Engineer: The target is a ubiquitin-like domain-containing protein from Paramecium: MSKGFSLNFKNANVMTFEQENDLFAGQSIKLKFQLEESQYDLEFKVGQDVEWAKKCVAEKIDCGRNDFDLIFDGKIMPEFFSLNDIKNLKDQSIIEIRMKK

The starting binder is a nanobody: EVQLVESGGGLVQAGGSLRLSCAASGFTVSDYQMGWYRQAPGKQRVVVASIGILGGTWYPDSVKGRFTISRDNAKNTVYLQMNSLKPEDTAVYYCAKLDVWAEDGVGHWGQGTQVTVSS

Structure prediction before any mutation:
Amino acid sequence: MSKGFSLNFKNANVMTFEQENDLFAGQSIKLKFQLEESQYDLEFKVGQDVEWAKKCVAEKIDCGRNDFDLIFDGKIMPEFFSLNDIKNLKDQSIIEIRMKK
Amino acid sequence: EVQLVESGGGLVQAGGSLRLSCAASGFTVSDYQMGWYRQAPGKQRVVVASIGILGGTWYPDSVKGRFTISRDNAKNTVYLQMNSLKPEDTAVYYCAKLDVWAEDGVGHWGQGTQVTVSS
Repeated sequence: MSKGFSLNFKNANVMTFEQENDLFAGQSIKLKFQLEESQYDLEFKVGQDVEWAKKCVAEKIDCGRNDFDLIFDGKIMPEFFSLNDIKNLKDQSIIEIRMKK
Repeated sequence: EVQLVESGGGLVQAGGSLRLSCAASGFTVSDYQMGWYRQAPGKQRVVVASIGILGGTWYPDSVKGRFTISRDNAKNTVYLQMNSLKPEDTAVYYCAKLDVWAEDGVGHWGQGTQVTVSS
């Protein structure tokens, strides 16, 4: 059921088998990341953390993970939180990419 | 009603190991994101580990590979295993019940336990 790790490991980051098991637990969540007028749709497992999501977004917008913050419900999403543990975050939630500087 | 009591701190030589424990009461640790923070002398309190409701863990690069957060749901206790300790790991370590809606992402702090790593 929650054993969602697959033989097709996510290629955005190469992870150990144990890390993959821990991060892929839970349901899929699709998120919409907005940078000004652009939108980037990405899919995650709810057990993945905000750091992983930022790495994926950084690749899409071609910048460093530390060059921006992700904003949801008016607050910076801390990198150390699992997506599951961010209150009110749900499928199709809109997240602002806020560039630093 | 919420209480977090850290233990296991002490003096240890560089290269050594310590295991910190955080006994929780007033809530069930598996229902919340939990974390460990540390505050070195003259520095801000910073997160060094977190564990989510689904069991996923996170660490900053400075401790990744050396620190491991875990929990024992039967004992309502969170642990921080610290290996290969360095003098720069000297700090007061705090257990935290995390809350993304709270100002610092922390709903409740423990009292802290001192870890001193001598060279």

Where do they meet?

Analyst: Mainly along target residues F72 to N88, a stretch carrying the aromatic pair F80 and F81, and at a patch from target V46 to E51. The nanobody uses all three CDR loops and a little framework. Numbering runs sequentially along each chain. Every structure and binding effect here is a computer prediction, not a measurement.

Engineer: Binder L54, in CDR2, rests against target V46 and N84. What does L54->T do?

Analyst: It is predicted to impair binding severely, and the mutant has no reliable placement on the target. Threonine is shorter and more polar, so it probably cannot cover the surface that leucine does.

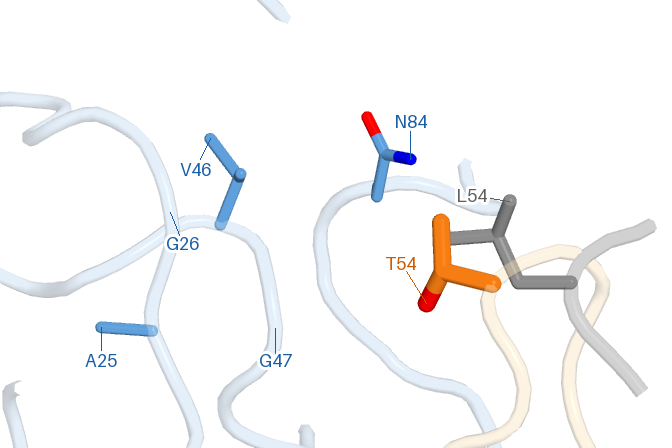
L54->T near target V46, G47 and N84, with the old side chain gray, the new one orange and target residues blue. Only one of the repeated predictions is pictured each time, with dashes for its possible hydrogen bonds; the text goes by what most predictions agree on, which may be fewer bonds.

Engineer: Binder W58 lies against target D49, E51, E79 and F80, and hydrogen-bonds to E51. How about W58->P?

Analyst: A large loss of binding is predicted, with no dependable bound structure. Proline removes the broad indole ring and may also distort the CDR2 backbone.

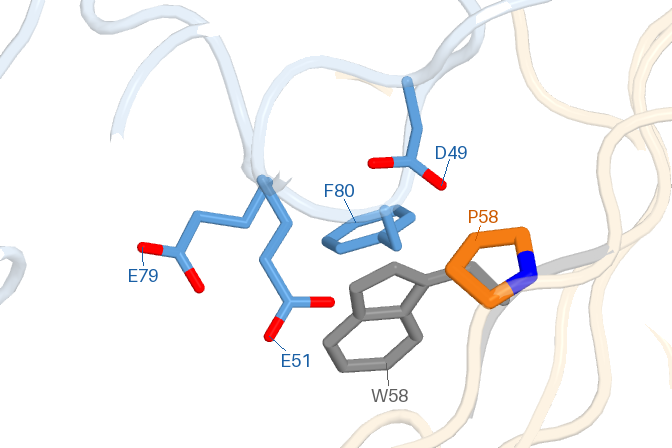
W58->P overlaid on the parent's pose, with target D49, E51, E79 and F80.

Engineer: Take G52->S/I53->R/E103->P. Binder G52 grazes target S82 and D85, I53 meets that aspartate through packing and a backbone hydrogen bond, and E103 has no lasting contact.

Analyst: Together they are predicted to impair binding greatly. The mutant's position is uncertain, and the blame cannot be divided among the swaps.

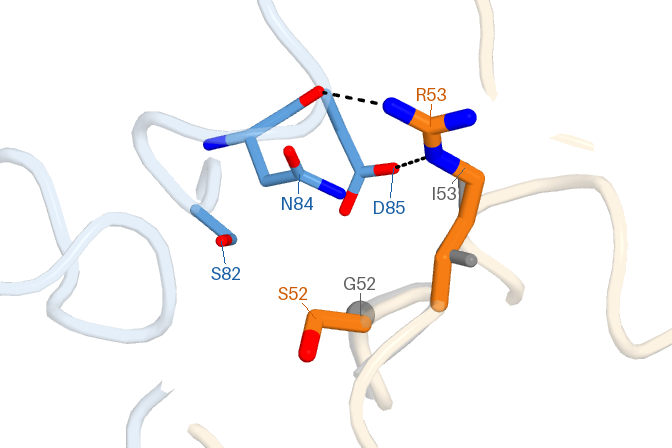
I53->R and G52->S beside target S82, N84 and D85.

Engineer: What if the binder leucine beside target V46 and N84 becomes aromatic, with L54->Y?

Analyst: Predicted binding falls sharply, and no convincing complex emerges. With threonine also disfavored, this spot seems to suit leucine's particular size and nonpolar shape.

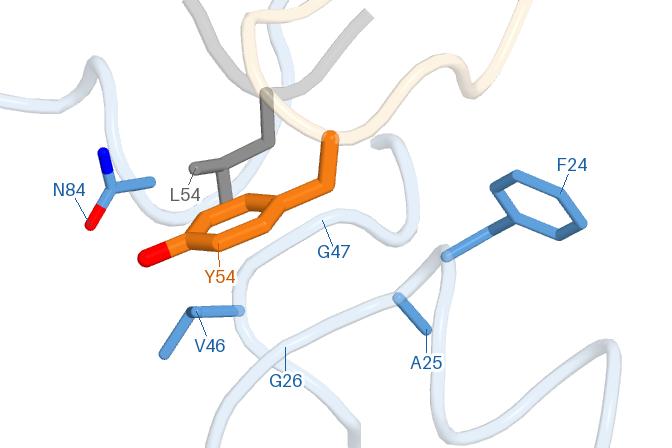
L54->Y among target F24, V46, G47 and N84.

Engineer: Consider I53->R/G56->S/G105->F. Binder I53 sits on target D85, while the glycines only brush target S82 and F81, respectively.

Analyst: This mutant is predicted to improve binding and becomes the parent, the design that further swaps build on. Binder R53 adds a salt bridge to target D85 and a hydrogen bond to the target's N84 backbone. Binder S56 hydrogen-bonds to target S82 and the backbone of G47, while F105, in CDR3, covers target P78, F80 and F81. Filling space beside the glycines plausibly helps, though no swap can take sole credit.

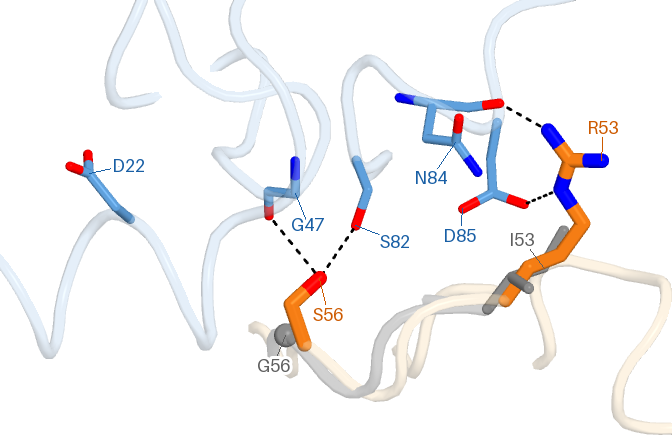
I53->R and G56->S with target G47, S82, N84 and D85.

Engineer: And Q33->M/D99->K/F105->L? Binder Q33, in CDR1, hydrogen-bonds to the target backbone at F80 and S82 and touches F81 and D85. Binder D99 forms a salt bridge with target K87, and F105 has the contacts you just described.

Analyst: The combination is predicted to impair binding heavily, and the nanobody shifts. Its M33 still packs but lacks the hydrogen bonds, K99 loses the salt bridge, and L105 stays on target P78, F80 and F81. Any of the swaps could contribute.

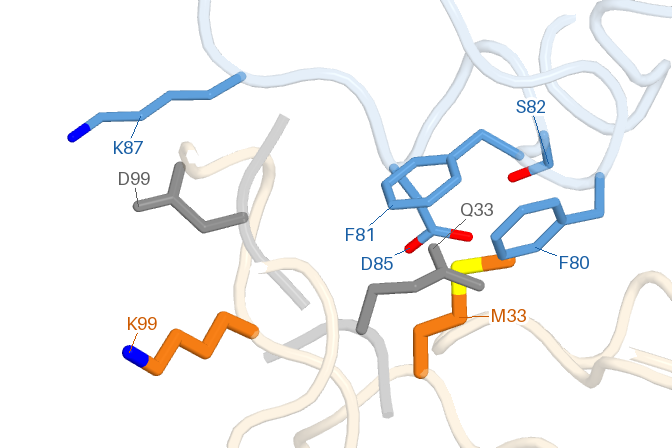
Q33->M and D99->K with target F80, F81, S82, D85 and K87.

Engineer: What about F105->L alone, replacing the ring over target P78, F80 and F81?

Analyst: That is enough to impair predicted binding severely. Leucine keeps target P78 and F80 but loses F81, and binder V100 comes away from target K87. A broad aromatic face probably spans this hydrophobic patch better.

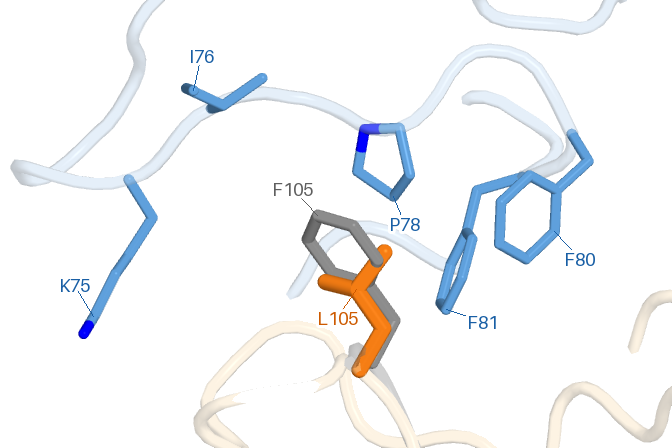
F105->L against target K75, P78, F80 and F81.

Engineer: Binder W58 now contacts target D49, E51 and F80, still hydrogen-bonding to E51. How does W58->Y fare?

Analyst: Binding is predicted to be much weaker, with no trustworthy pose. Aromatic character alone seems insufficient: tyrosine is smaller and places its hydrogen-bond donor differently.

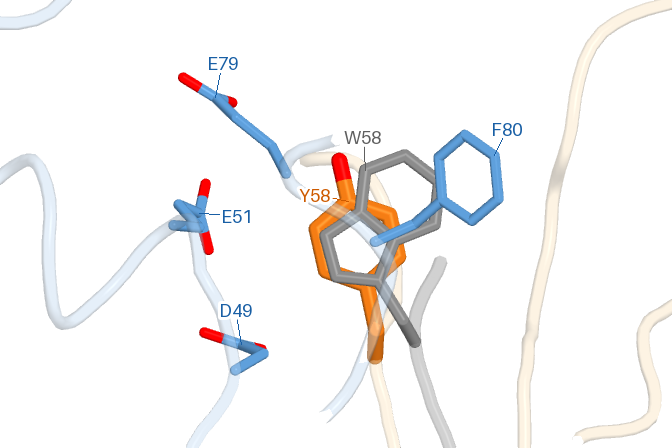
W58->Y beside target D49, E51, E79 and F80.

Engineer: Binder L98, in CDR3, presses on target F80 and F81. What follows from L98->I?

Analyst: It is predicted to impair binding drastically, leaving the complex poorly defined. Isoleucine is just as hydrophobic but branches nearer the backbone, which may spoil the fit against those rings.

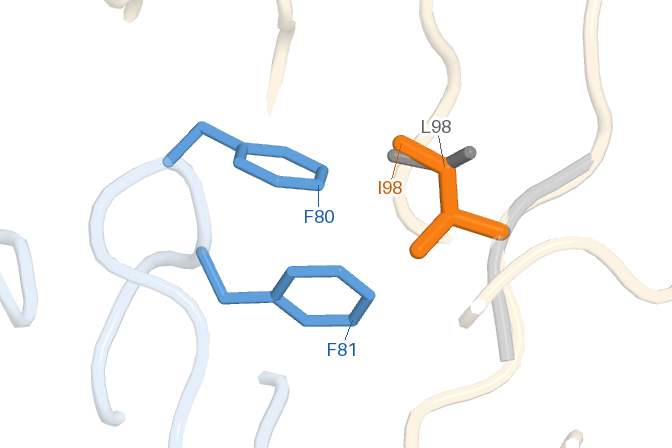
L98->I overlaid on the parent's pose, with target F80 and F81.

Engineer: Now Q33->R/G52->H/W58->Y. These replace the glutamine bonded to the target's F80 and S82 backbone, the glycine skimming target S82 and D85, and the tryptophan on target E51.

Analyst: The prediction is a steep drop in binding, without a settled pose. W58->Y does that by itself, so little can be learned about the other swaps.

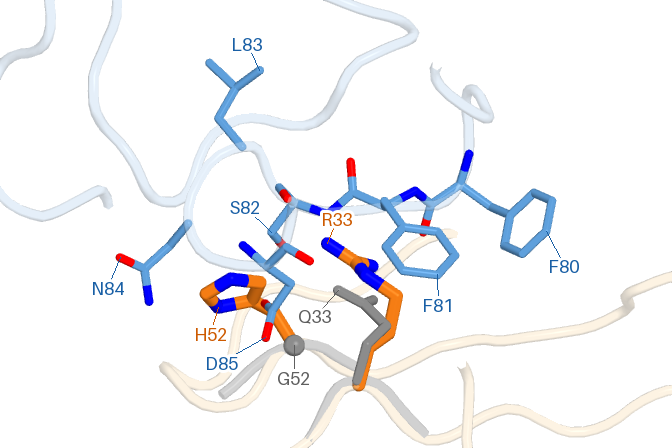
Q33->R and G52->H overlaid on the parent's pose, with target F80 through D85.

Engineer: Q33->L/G52->S/L54->I changes the same glutamine and glycine, plus the leucine touching target N84. What happens?

Analyst: This set is predicted to impair binding strongly, and the nanobody cannot be placed with confidence. Leucine's side chain cannot make glutamine's hydrogen bonds, but crowding at binder position 52 or altered branching at 54 might matter too.

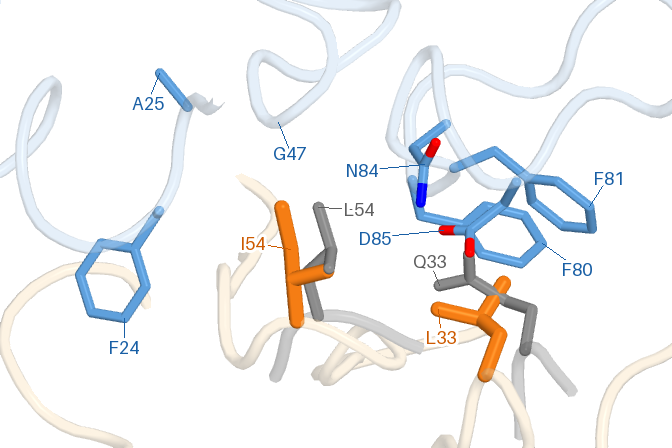
Q33->L and L54->I with target G47, F80, F81, N84 and D85.

Engineer: How about S50->G/T57->D/D99->G? Binder S50 touches target F80 and hydrogen-bonds to its backbone, T57 just reaches target D49, and D99 pairs with target K87.

Analyst: Modelled binding is greatly impaired, and no clear arrangement appears. Losing the serine hydroxyl or putting an acid near target D49 could be responsible, though neither is isolated.

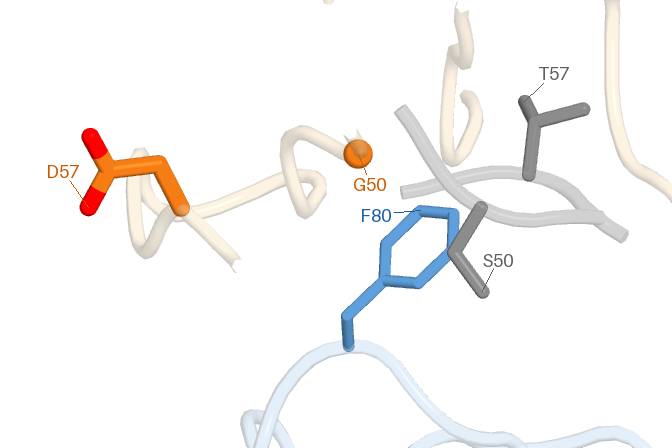
S50->G and T57->D with target F80.

Engineer: Then W58->K/L98->F/A102->S. The tryptophan lies on target D49, E51 and F80, the leucine on target F80 and F81, and the alanine grazes target K75.

Analyst: These are predicted to impair binding severely, again with no credible pose. Lysine might seem suited to the target's acids, but in this combination its charge apparently cannot make up for the altered packing.

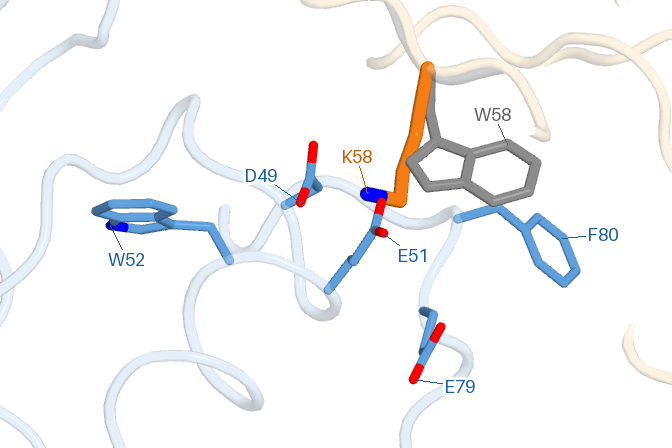
W58->K overlaid on the parent's pose, with target D49, E51, W52, E79 and F80.

Engineer: What about R53->I/D99->E? Binder R53 has its salt bridge to target D85 and its bond to the target's N84 backbone, while binder D99 bridges to target K87.

Analyst: The pair is predicted to improve binding, so this mutant is the new parent, retaining S56 and F105. Both salt bridges disappear: binder I53 keeps the packing and backbone bond to target D85, and E99 merely brushes target F81. However, binder V100 gains contact with target I86, and the backbone of binder W101 bonds to target K75. CDR3 may settle better, but the swaps' separate effects are unknown.

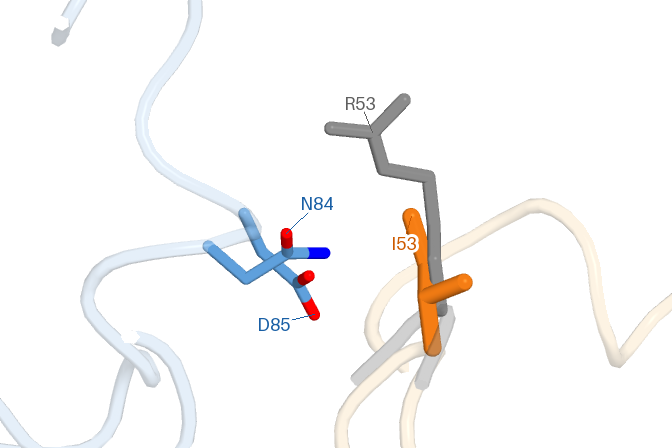
R53->I beside target N84 and D85.

Engineer: Take I53->K/W101->A/F105->G. The isoleucine meets target D85, the tryptophan target D73, K75 and K87, and the phenylalanine target P78, F80 and F81.

Analyst: A major loss of binding is predicted. Binder K53 preserves the contacts with target D85, but A101 hardly reaches target K75 and G105 makes no stable contact. Stripping both aromatic side chains from CDR3 is a plausible cause.

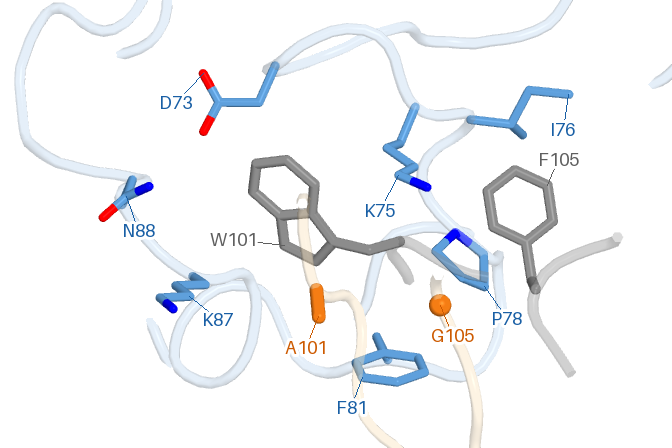
W101->A and F105->G with target D73, K75, P78, F81 and K87.

Engineer: Binder S50 hydrogen-bonds to the backbone of target F80. What does S50->T do?

Analyst: It is predicted to impair binding, though less drastically. Threonine keeps the bond and adds packing against target F80, so the contacts do not explain the loss.

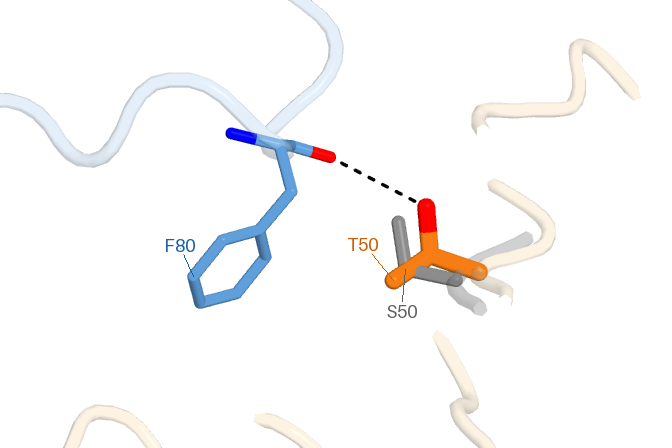
S50->T next to target F80.

Engineer: Binder V100 sits among target P78, F81, I86 and K87. How does V100->F fare?

Analyst: Predicted binding improves, and the mutant becomes the parent. The ring touches target K75 and M77 as well as P78, F81 and I86. Nearby, binder W101 exchanges its bond to target K75 and its packing on K87 for a bond to the K87 backbone, and binder F105 reaches target K75. Phenylalanine probably fills this largely hydrophobic hollow more completely than valine.

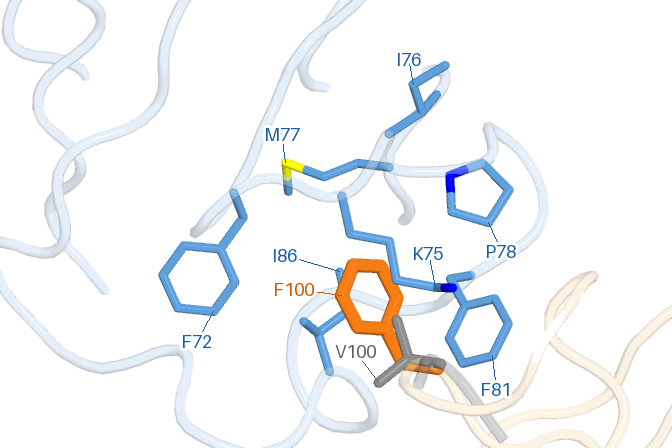
V100->F among target K75, M77, P78, F81 and I86.

Engineer: And W58->F/F100->Y? That alters the ring in this hollow and the tryptophan on target D49, E51, E79 and F80.

Analyst: Together they are predicted to impair binding sharply. Binder F58 loses target D49 and the hydrogen bond to E51. Binder Y100 bonds to the backbone of target F72 but loses M77, while binder W101 and A102 lose their hydrogen bonds to the target. Either the missing indole or a CDR3 disturbed by the added hydroxyl could account for it.

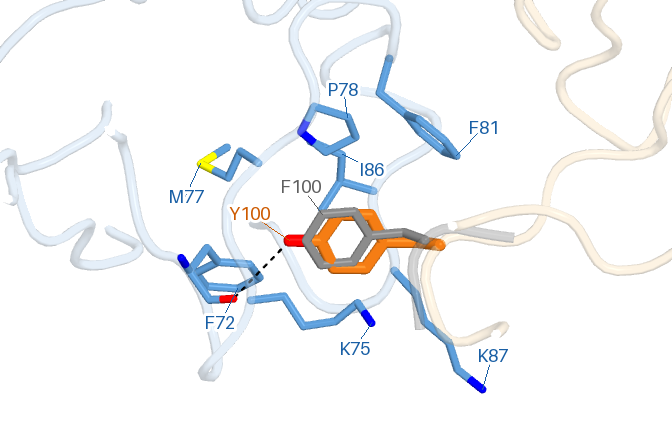
F100->Y among target F72, K75, M77, P78, F81 and I86.

Engineer: What about I53->K alone, where isoleucine leans on target D85 and bonds to it through the binder backbone?

Analyst: Predicted binding is essentially unchanged, so the parent stays. Lysine keeps those contacts without forming a salt bridge, and binder Q33 gains a backbone bond to target D85. Position 53 may be tolerant because its hydrogen bond comes from the main chain.

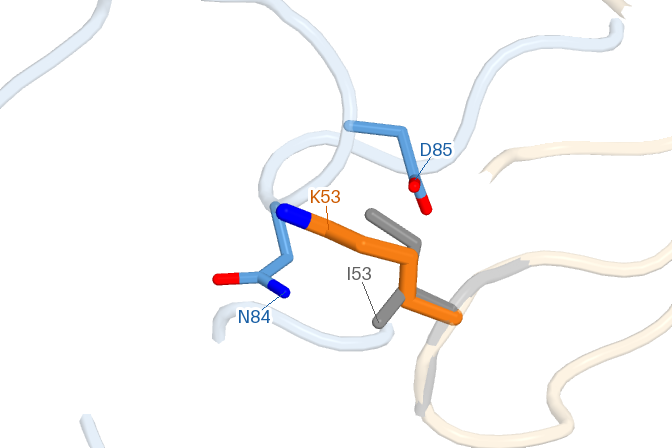
I53->K beside target N84 and D85.

Engineer: Which design comes out best overall?

Analyst: The one carrying G56->S/D99->E/V100->F/G105->F. It is predicted to bind far better than the starting nanobody, with a confidently modelled interface: EVQLVESGGGLVQAGGSLRLSCAASGFTVSDYQMGWYRQAPGKQRVVVASIGILGSTWYPDSVKGRFTISRDNAKNTVYLQMNSLKPEDTAVYYCAKLEFWAEDFVGHWGQGTQVTVSS

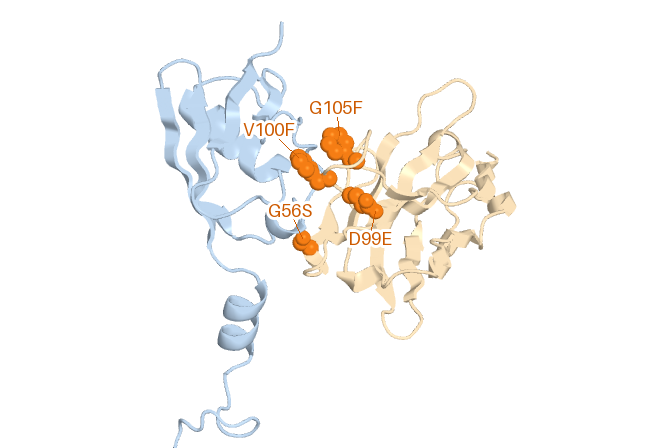
The whole final complex, with the target pale blue, the binder pale orange and side chains that differ from the start as orange spheres.

Engineer: So what does this target want from a binder?

Analyst: The predictions favor closely fitted hydrophobic cover over target P78, F80 and F81. On the binder, that means leucine at 98 and phenylalanines at 100 and 105, with framework V47 against target F80 and W101 extending to target F72, D73 and K75. They also favor tryptophan at binder 58, which both packs and bonds to target E51, and leucine at 54, beside target N84. Binder Q33, S50 and S56 supply polar side chains that hydrogen-bond to the target backbone.

Salt bridges appear dispensable, and binder position 53 accepts isoleucine or lysine. The predictions argue against shrinking the interface aromatics, and against assuming that similar residues are interchangeable: W58->Y, L98->I and S50->T each impair computed binding on their own.